How does a small protein hold on to a surface that is part exposed β-strand, part greasy patch and part charged side chains? A strand edge offers backbone hydrogen bonds, but only to a partner whose side chains suit the neighbours on either side. That was the problem posed by this site on ribonuclease H from Gammaproteobacteria. Every structure and outcome here was a computed prediction, and none came from an assay.

The target sequence was: MTQQYTYTLATDGACNTNHTKASVRVAGWGFLAVRSDGRKVERCGFCVGAGESNQTGELEAVIQGLSLLKPGSVVEVLTDSAYVINGATQWLAGWKAKGWKRADNKPVQNRDRWEQLDNLLNTRQVTFKKVKGHSGHPMNERADQLAVAGMNRAGM

The starting design, a 94-residue minibinder, was: DIVENIREQIEDLMKNNPDFKKKFKKNRKEMEKKLEEFIKKSKGKPSFHSLLSFLAEFMISIGPQTLRFYFFDDEDGEEQARKLLELLRELFEE

Computed backbone of the complex, before any changes:
């Protein structure tokens, strides 16, 4: 018989907003994954691109955290991102049904990341828990620190 | 390994994104010249972060695609700078 672990995945994003010229965008991301037996993994990173934002950092953190876990994993994702929660639990199904187009017939923003997340959600057992940002939640606070650290490694 | 991850992402883009491949090839010689100039100004020893900034500006200049960077520990020191410089030379050399 195979032991089934469960995971808590705290995620956050960061984006530099203090820029005299906004020609380059950097979005940091970070996560802390804690397995039910107490083992934990922390990772951070950043993305560079014209479309990067706080929202893309938040989304990337969830994608990277879930990607670390094997298919079939049972995971509770903690995030303060309404964008991530609403997208994953409300908007994604409609986007897929409409061929990834908004009501104005323009492409859904961040489609490539949403497609990645959709695949991860279909292969893991994921629930979402919204946490208040800056509420003192230790795991969310750590994910925020990791996202900022990830962004700062870009040196930009 | 952050540099190997960057290499894999660029290789994937070259294989699977025709617009990226076309623009990369179109700009390769200009970027080779800029890289040589950048290395000269850094006396042959550019920092990891300055090389990342160089690569990021190039990638943004040729399209909307995203590069993703992953860190575990101290993967931004002198050894990683050498590896990244080597990668950039490989990318822009004929």
């Amino acid at each position: 018989m195979t032991q089934q672990y469960t995971y808590t995945l705290a995620t956050d994003g960061a984006c530099n907003t203090n820029h005299t010229k906004a020609s380059v965008r950097v979005a940091g991301w970070g996560f802390l994954a804690v397995r039910s037996d107490g083992r934990k993994v922390e990772r951070c990173g950043f993305c560079v691109g014209a479309g990067e934002s706080n929202q893309t950092g938040e989304l990337e953190a969830v994608i990277q955290g879930l990607s670390l876990l094997k298919p079939g994993s049972v995971v509770e994702v903690l995030t303060d991102s309404a964008y991530v929660i609403n997208g994953a639990t409300q908007w994604l199904a409609g986007w897929k049904a409409k061929g990834w187009k908004r009501a104005d017939n323009k492409p859904v923003q961040n489609r490539d990341r949403w497609e990645q997340l959709d695949n991860l959600l279909n292969t893991r057992q994921v629930t979402f828990k919204k946490v208040k940002g800056h509420s003192g939640h230790p795991m969310n606070e750590r994910a925020d620190q990791l996202a900022v650290a990830g962004m700062n490694r870009a040196g930009m | 390994d952050i540099v190997e991850n960057i290499r894999e992402q660029i290789e994937d883009l070259m294989k699977n994104n025709p617009d990226f491949k076309k623009k990369f090839k179109k700009n390769r010689k200009e970027m080779e010249k800029k890289l040589e100039e950048f290395i000269k100004k850094s006396k042959g020893k550019p920092s990891f972060h300055s090389l990342l900034s160089f690569l990021a500006e190039f990638m943004i200049s040729i399209g909307p695609q995203t590069l993703r960077f992953y860190f575990f520990d101290d993967e931004d020191g002198e050894e990683q700078a050498r590896k990244l410089l080597e990668l950039l030379r490989e990318l822009f050399e004929e």

The binder laid its strand, around L67 to Y70, alongside the target's C44 to V48, while its third helix covered the target's V24 and V48. Each variant was made from the best design so far, the reference, and compared with it.

We began with L67S and Y70E. The binder's L67 had made a backbone hydrogen bond with the target's V48, and Y70 had rested on the target's W29. The binder was now predicted to bind less readily. No reliable pose emerged, though trading two bulky side chains for polar ones may have cost hydrophobic packing.

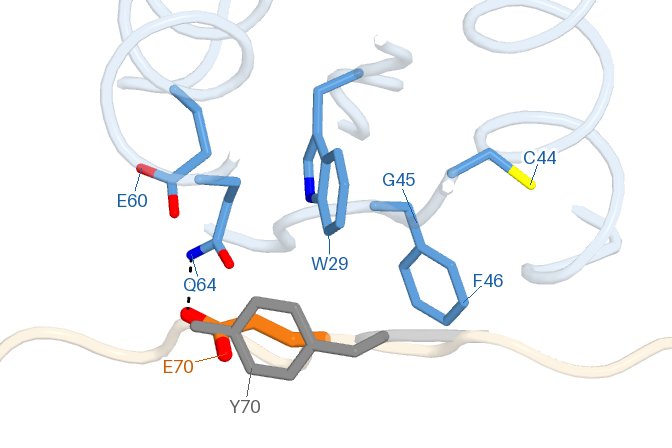
Y70E near the target's W29, E60 and Q64, with the old side chain gray, the new one orange and target residues blue. Each close-up shows one of several predicted models, with close polar atoms joined by dashes; the description keeps to bonds found in a majority of the models.

Next came F69E and Y70W. F69 had paired its backbone with the target's F46 and packed against F46 and V48, while Y70 touched W29. This variant showed reduced predicted binding. Its placement was uncertain, but a carboxylate would plausibly sit poorly on that greasy patch.

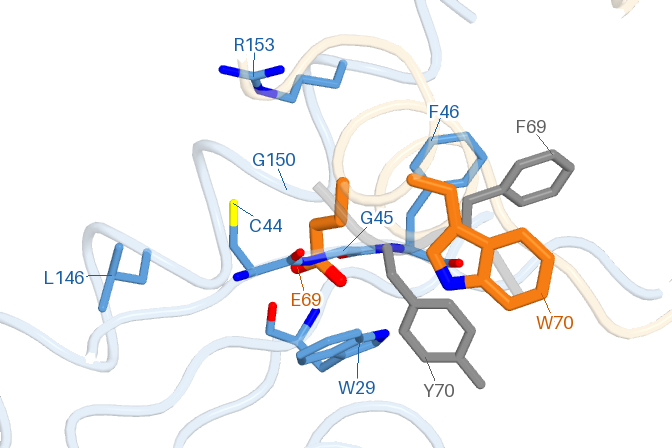
F69E and Y70W laid onto the earlier pose, near the target's W29, F46 and R153.

M31F altered a residue in the binder's second helix that had no lasting contact with the target. The computed change in binding was essentially none. The phenylalanine also stayed clear of the interface, which probably explained it.

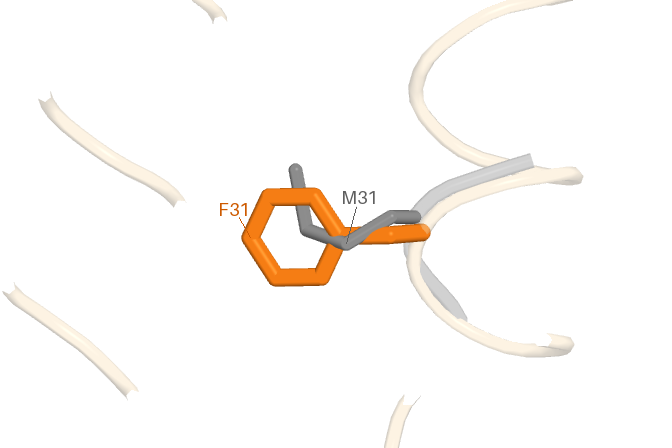
M31F, with no target residue close enough to draw.

A56L and F72L replaced binder residues lying against the target's V48 and R43, respectively. For predicted binding, the pair was neutral. Both positions stayed hydrophobic, but without a dependable pose we could not say that either leucine fitted.

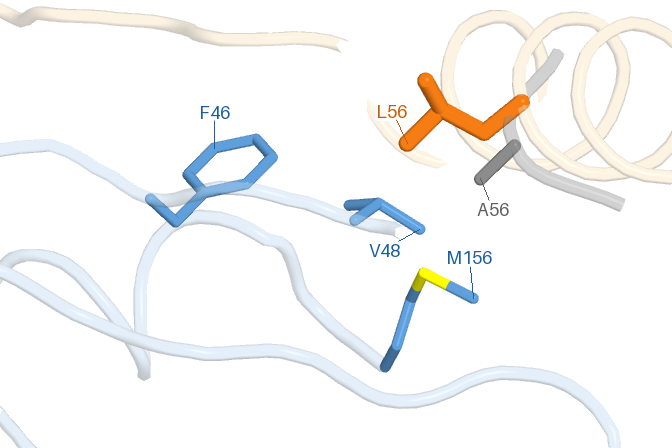
A56L beside the target's F46, V48 and M156.

Then came L52I and F71W. The binder's L52 had grazed the target's F46 and R153; F71 packed on both and made a backbone hydrogen bond with C44. In the model, the swaps were inconsequential for binding. I52 settled against F46, while W71 kept the backbone bond and leaned on C44 and R153, so packing seemed to have been merely redistributed.

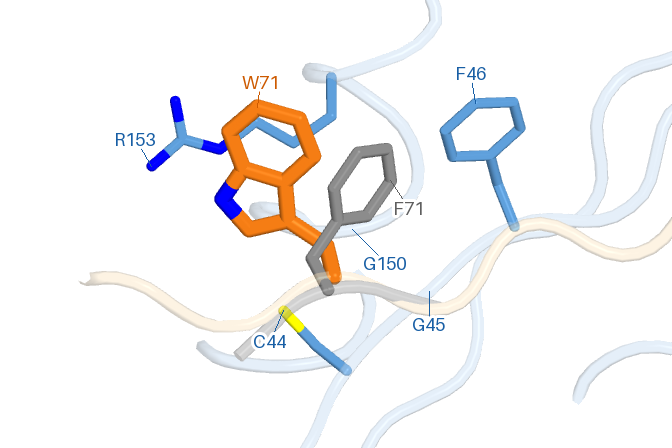
F71W near the target's C44, F46 and R153.

E57M and F71H combined a helix position lacking steady target contact with that same phenylalanine on the target's F46 and R153. This binder was predicted to underperform the reference. The pose was unresolved; a more polar ring may have suited the patch less well, but the methionine could also have been responsible.

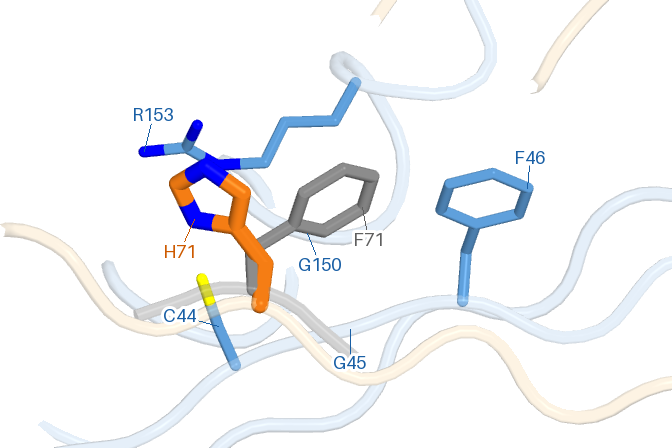
F71H near the target's C44, F46 and R153.

Y70F and F72S changed the rings resting on the target's W29 and R43. The binder was now expected to bind less readily. No trustworthy pose came out, so we could not separate losing the tyrosine hydroxyl from losing the ring at 72.

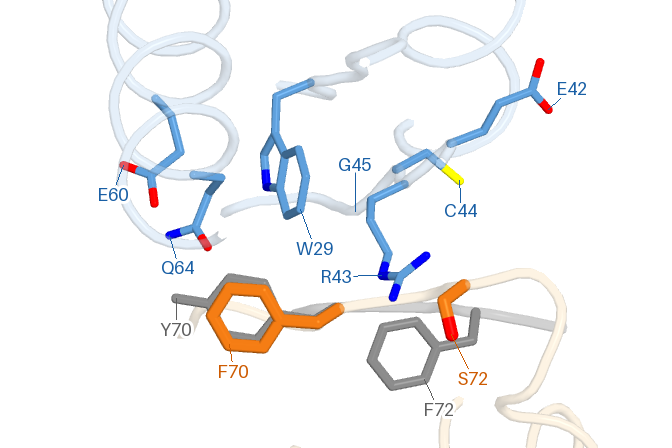
Y70F and F72S near the target's W29, R43 and Q64.

S53M and Y70T followed. S53 had only brushed the target's M156, and Y70 lay on W29. The variant showed improved predicted binding and became the reference. M53 reached the target's V24 and V48, and T70 still touched W29. The binder's R68 gained a hydrogen bond to the target's Q116 and lost a salt bridge to D112. Methionine probably added hydrophobic cover, and β-branched threonine suits a strand, but neither swap was tested alone.

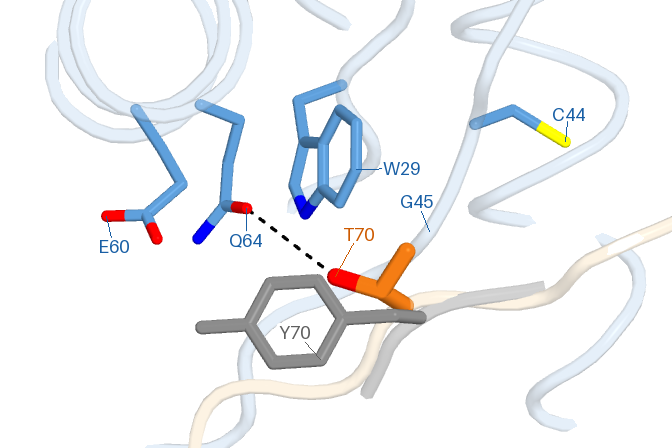
Y70T beside the target's W29, E60 and Q64.

F72E, by itself, replaced the ring against the target's R43. The computed change in binding was a decrease. E72 still packed on R43 but formed no salt bridge. The binder's F71 picked up the target's G45, while M53 lost V48. Apparently a nonpolar side chain served better here than an opposite charge.

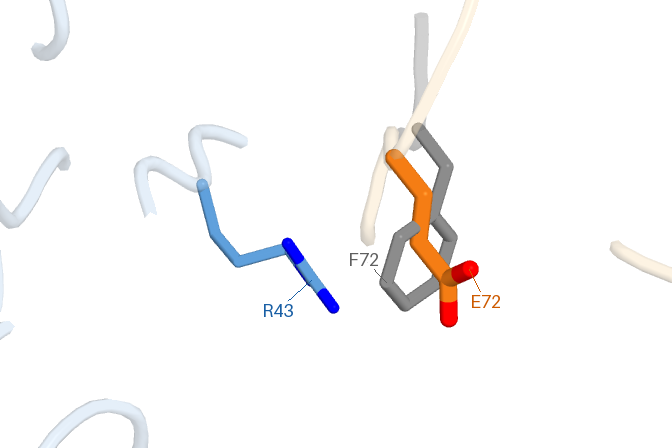
F72E beside the target's R43.

E57M returned with F72D. In this reference, E57 touched the target's V24, and F72 lay on R43. For predicted binding, the combination was detrimental. There was no clear pose to inspect. The result echoed the previous acid at 72, although E57M had now appeared in two losing pairs.

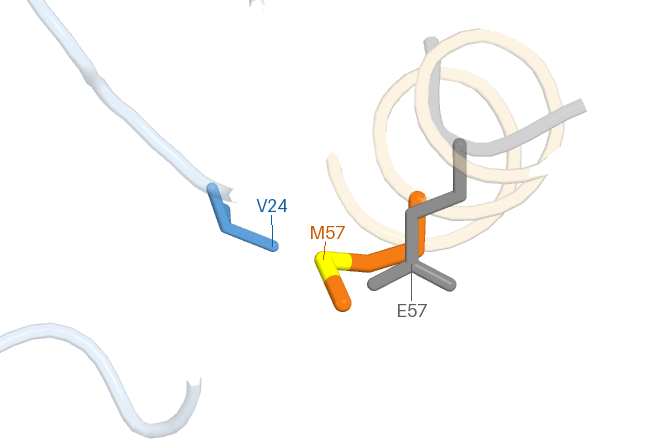
E57M beside the target's V24.

H49E and T70E changed a histidine skimming the target's A154 and the threonine on W29. The model judged them harmful to binding. The binder could not be placed with confidence. This was another setback involving glutamate at 70, perhaps because the target's acidic E60 lay nearby.

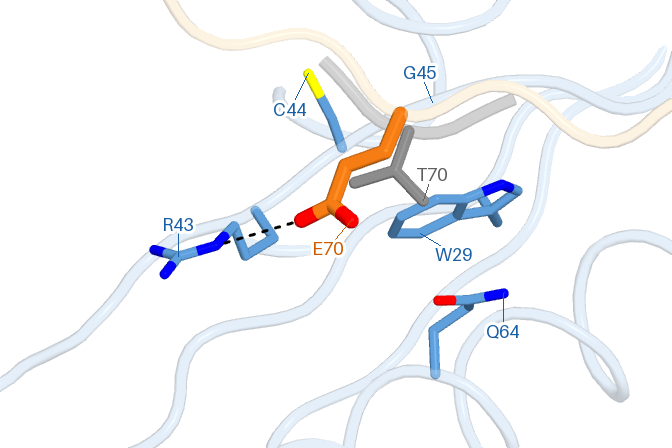
T70E near the target's W29, R43 and Q64.

Q65A came with F72L. The binder's Q65 had lightly touched the target's V48, G49 and A50, and F72 rested on R43. This binder was predicted to match the reference. A65 remained peripheral, L72 kept the R43 contact, and F71 gained the target's G45. Position 72 evidently did not need to be aromatic.

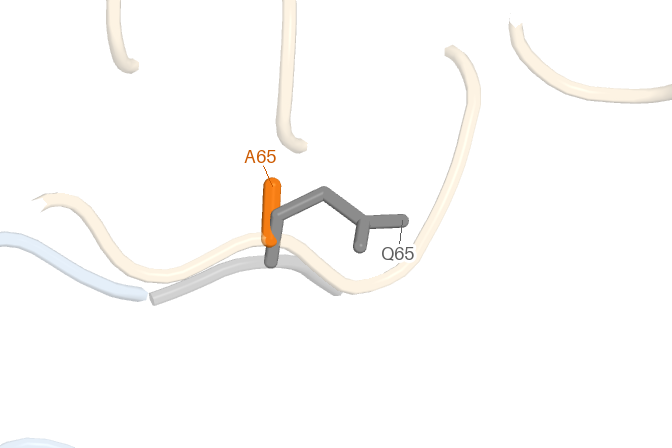
Q65A, with no target residue within drawing distance.

F38L and F72M paired a second-helix residue away from the interface with the ring on the target's R43. The binder was now predicted to bind more readily, and both swaps were carried forward. L38 made no steady contact, while M72 touched both W29 and R43. The pose shifted: the binder's R68 regained the target's D112, the backbone bond to V48 passed from L67 to F69, and T66 lost the target's E52. Methionine's flexible reach may have helped, though F38L could have acted through the fold.

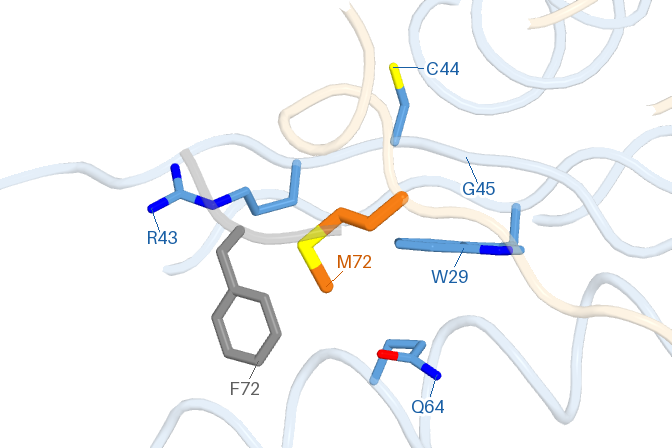
F72M near the target's W29 and R43, with the old binder laid onto the new pose.

Next were V3A and F71A. V3 had no steady target contact, and F71 by then both packed on the target's F46 and bonded to its backbone. The variant showed improved computed binding and became the reference. A3 stayed off the target, while A71 bonded to the backbone of C44 and touched C44 and R153. The pose moved again. The binder's F48 reached the target's M156 and H49 hydrogen-bonded to the A154 backbone, while M53 and A56 left V48. Removing the ring perhaps let the binder reseat, although V3A may have contributed.

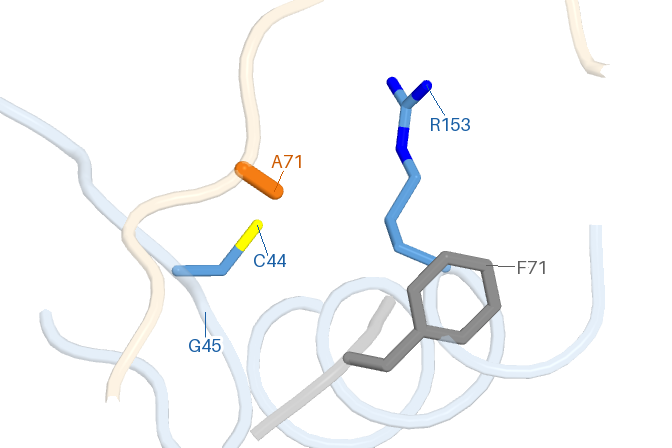
F71A near the target's C44, G45 and R153, with the old binder laid onto the new pose.

I60V alone shortened a binder side chain lying on the target's V24, G49 and A50. The predicted change in binding was an increase, and the swap was kept. V60 retained G49 and A50, both it and M53 left V24, and the binder's E75 gained a backbone hydrogen bond to the target's R153. Slightly less bulk may have eased the fit against that loop.

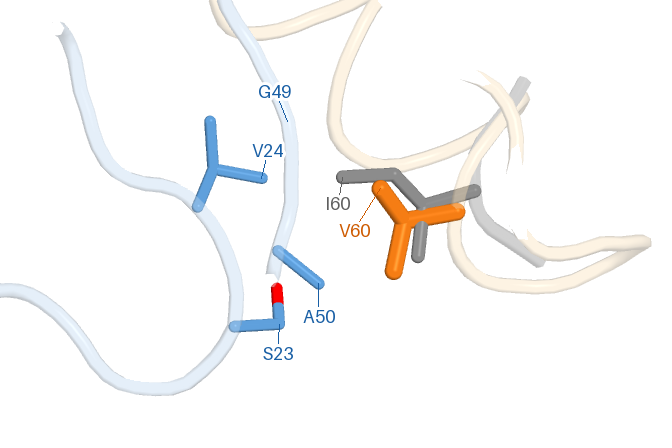
I60V beside the target's V24, G49 and A50.

D74I and R82K changed two binder residues without steady target contacts. For modelled binding, the pair was detrimental. I74 packed on the target's F46 and made a backbone hydrogen bond to R153, while K82 remained aloof. But the binder's I2 and F48 both lost the target's M156, and F48 lost A154, so the new contacts seemed to cost more than they brought.

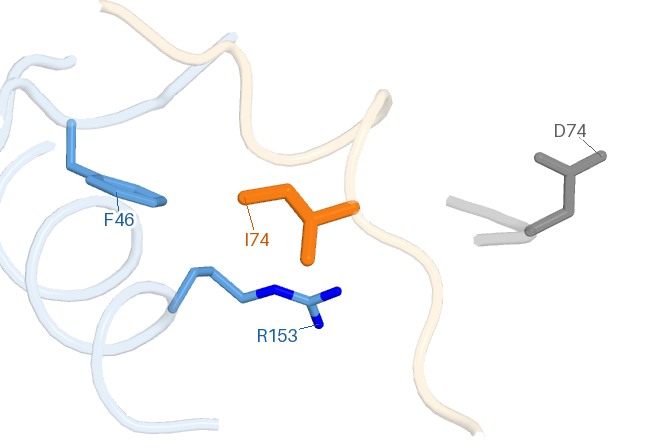
D74I near the target's F46 and R153, with the old binder laid onto the new pose.

D74I was then paired with E75I. D74 had no steady partner, whereas E75 held the target's R153 by a salt bridge and a backbone hydrogen bond. The swaps were predicted to harm binding. I74 made the same contacts as before, but I75 hardly reached R153, and the binder's I2, F48 and L52 each lost packing. Both the missing charge pair and the disturbance shared by the D74I variants probably mattered.

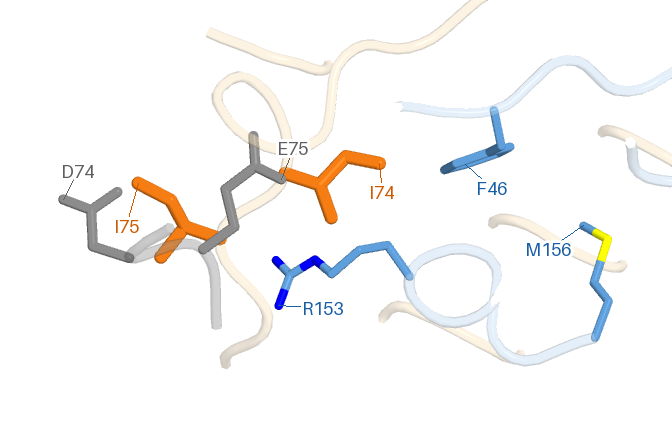
E75I and D74I near the target's F46, R153 and M156.

F48W and L52Y enlarged two residues of the binder's third helix. F48 had packed on the target's A154 and M156, and L52 on F46, V48 and A154. This binder was predicted to underperform the reference by a wide margin. Y52 kept its contacts and added a hydrogen bond to the A154 backbone, but W48 had no steady hold, and the binder's I2 lost M156. The larger rings probably crowded a closely fitted patch.

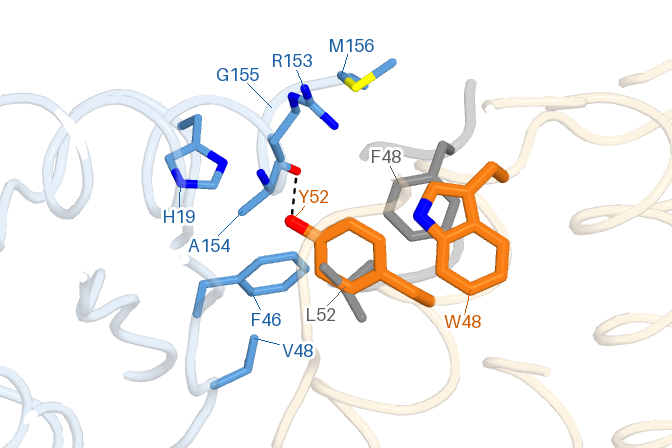
L52Y and F48W near the target's F46, V48, A154 and M156.

The best design overall was therefore the I60V variant, which also carried V3A, F38L, S53M, Y70T, F71A and F72M. It had a confidently modelled interface and was predicted to bind far better than the start.

Its sequence was: DIAENIREQIEDLMKNNPDFKKKFKKNRKEMEKKLEELIKKSKGKPSFHSLLMFLAEFMVSIGPQTLRFTAMDDEDGEEQARKLLELLRELFEE

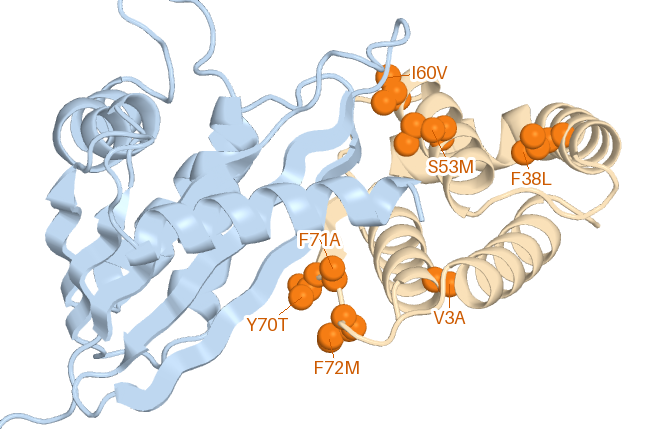
The final complex, target pale blue and binder pale orange, with side chains that differ from the start as orange spheres.

So what did this target want? The predictions favored backbone pairing from the binder's L67, F69 and A71 to the target's V48, F46 and C44. Around that, they favored hydrophobic cover of the target's F46, V48, A154 and M156 by the binder's I2, F48, L52 and F69. Compact side chains featured at 60, 70 and 71, with methionine at 53 and a nonpolar residue at 72, though of the retained swaps only I60V was isolated. Polar anchors completed the modelled interface: the binder's R68 with the target's E60 and Q116, E75 with R153, T66 with E52, and H49 with the A154 backbone.

The predictions argued against glutamate at binder position 72 and, less directly, against acids at 69 and 70, isoleucine at 74 and 75, and enlarging 48 and 52 together. Above all, they favored keeping the hold on the target's C-terminal end, since new contacts gained at its expense did not pay.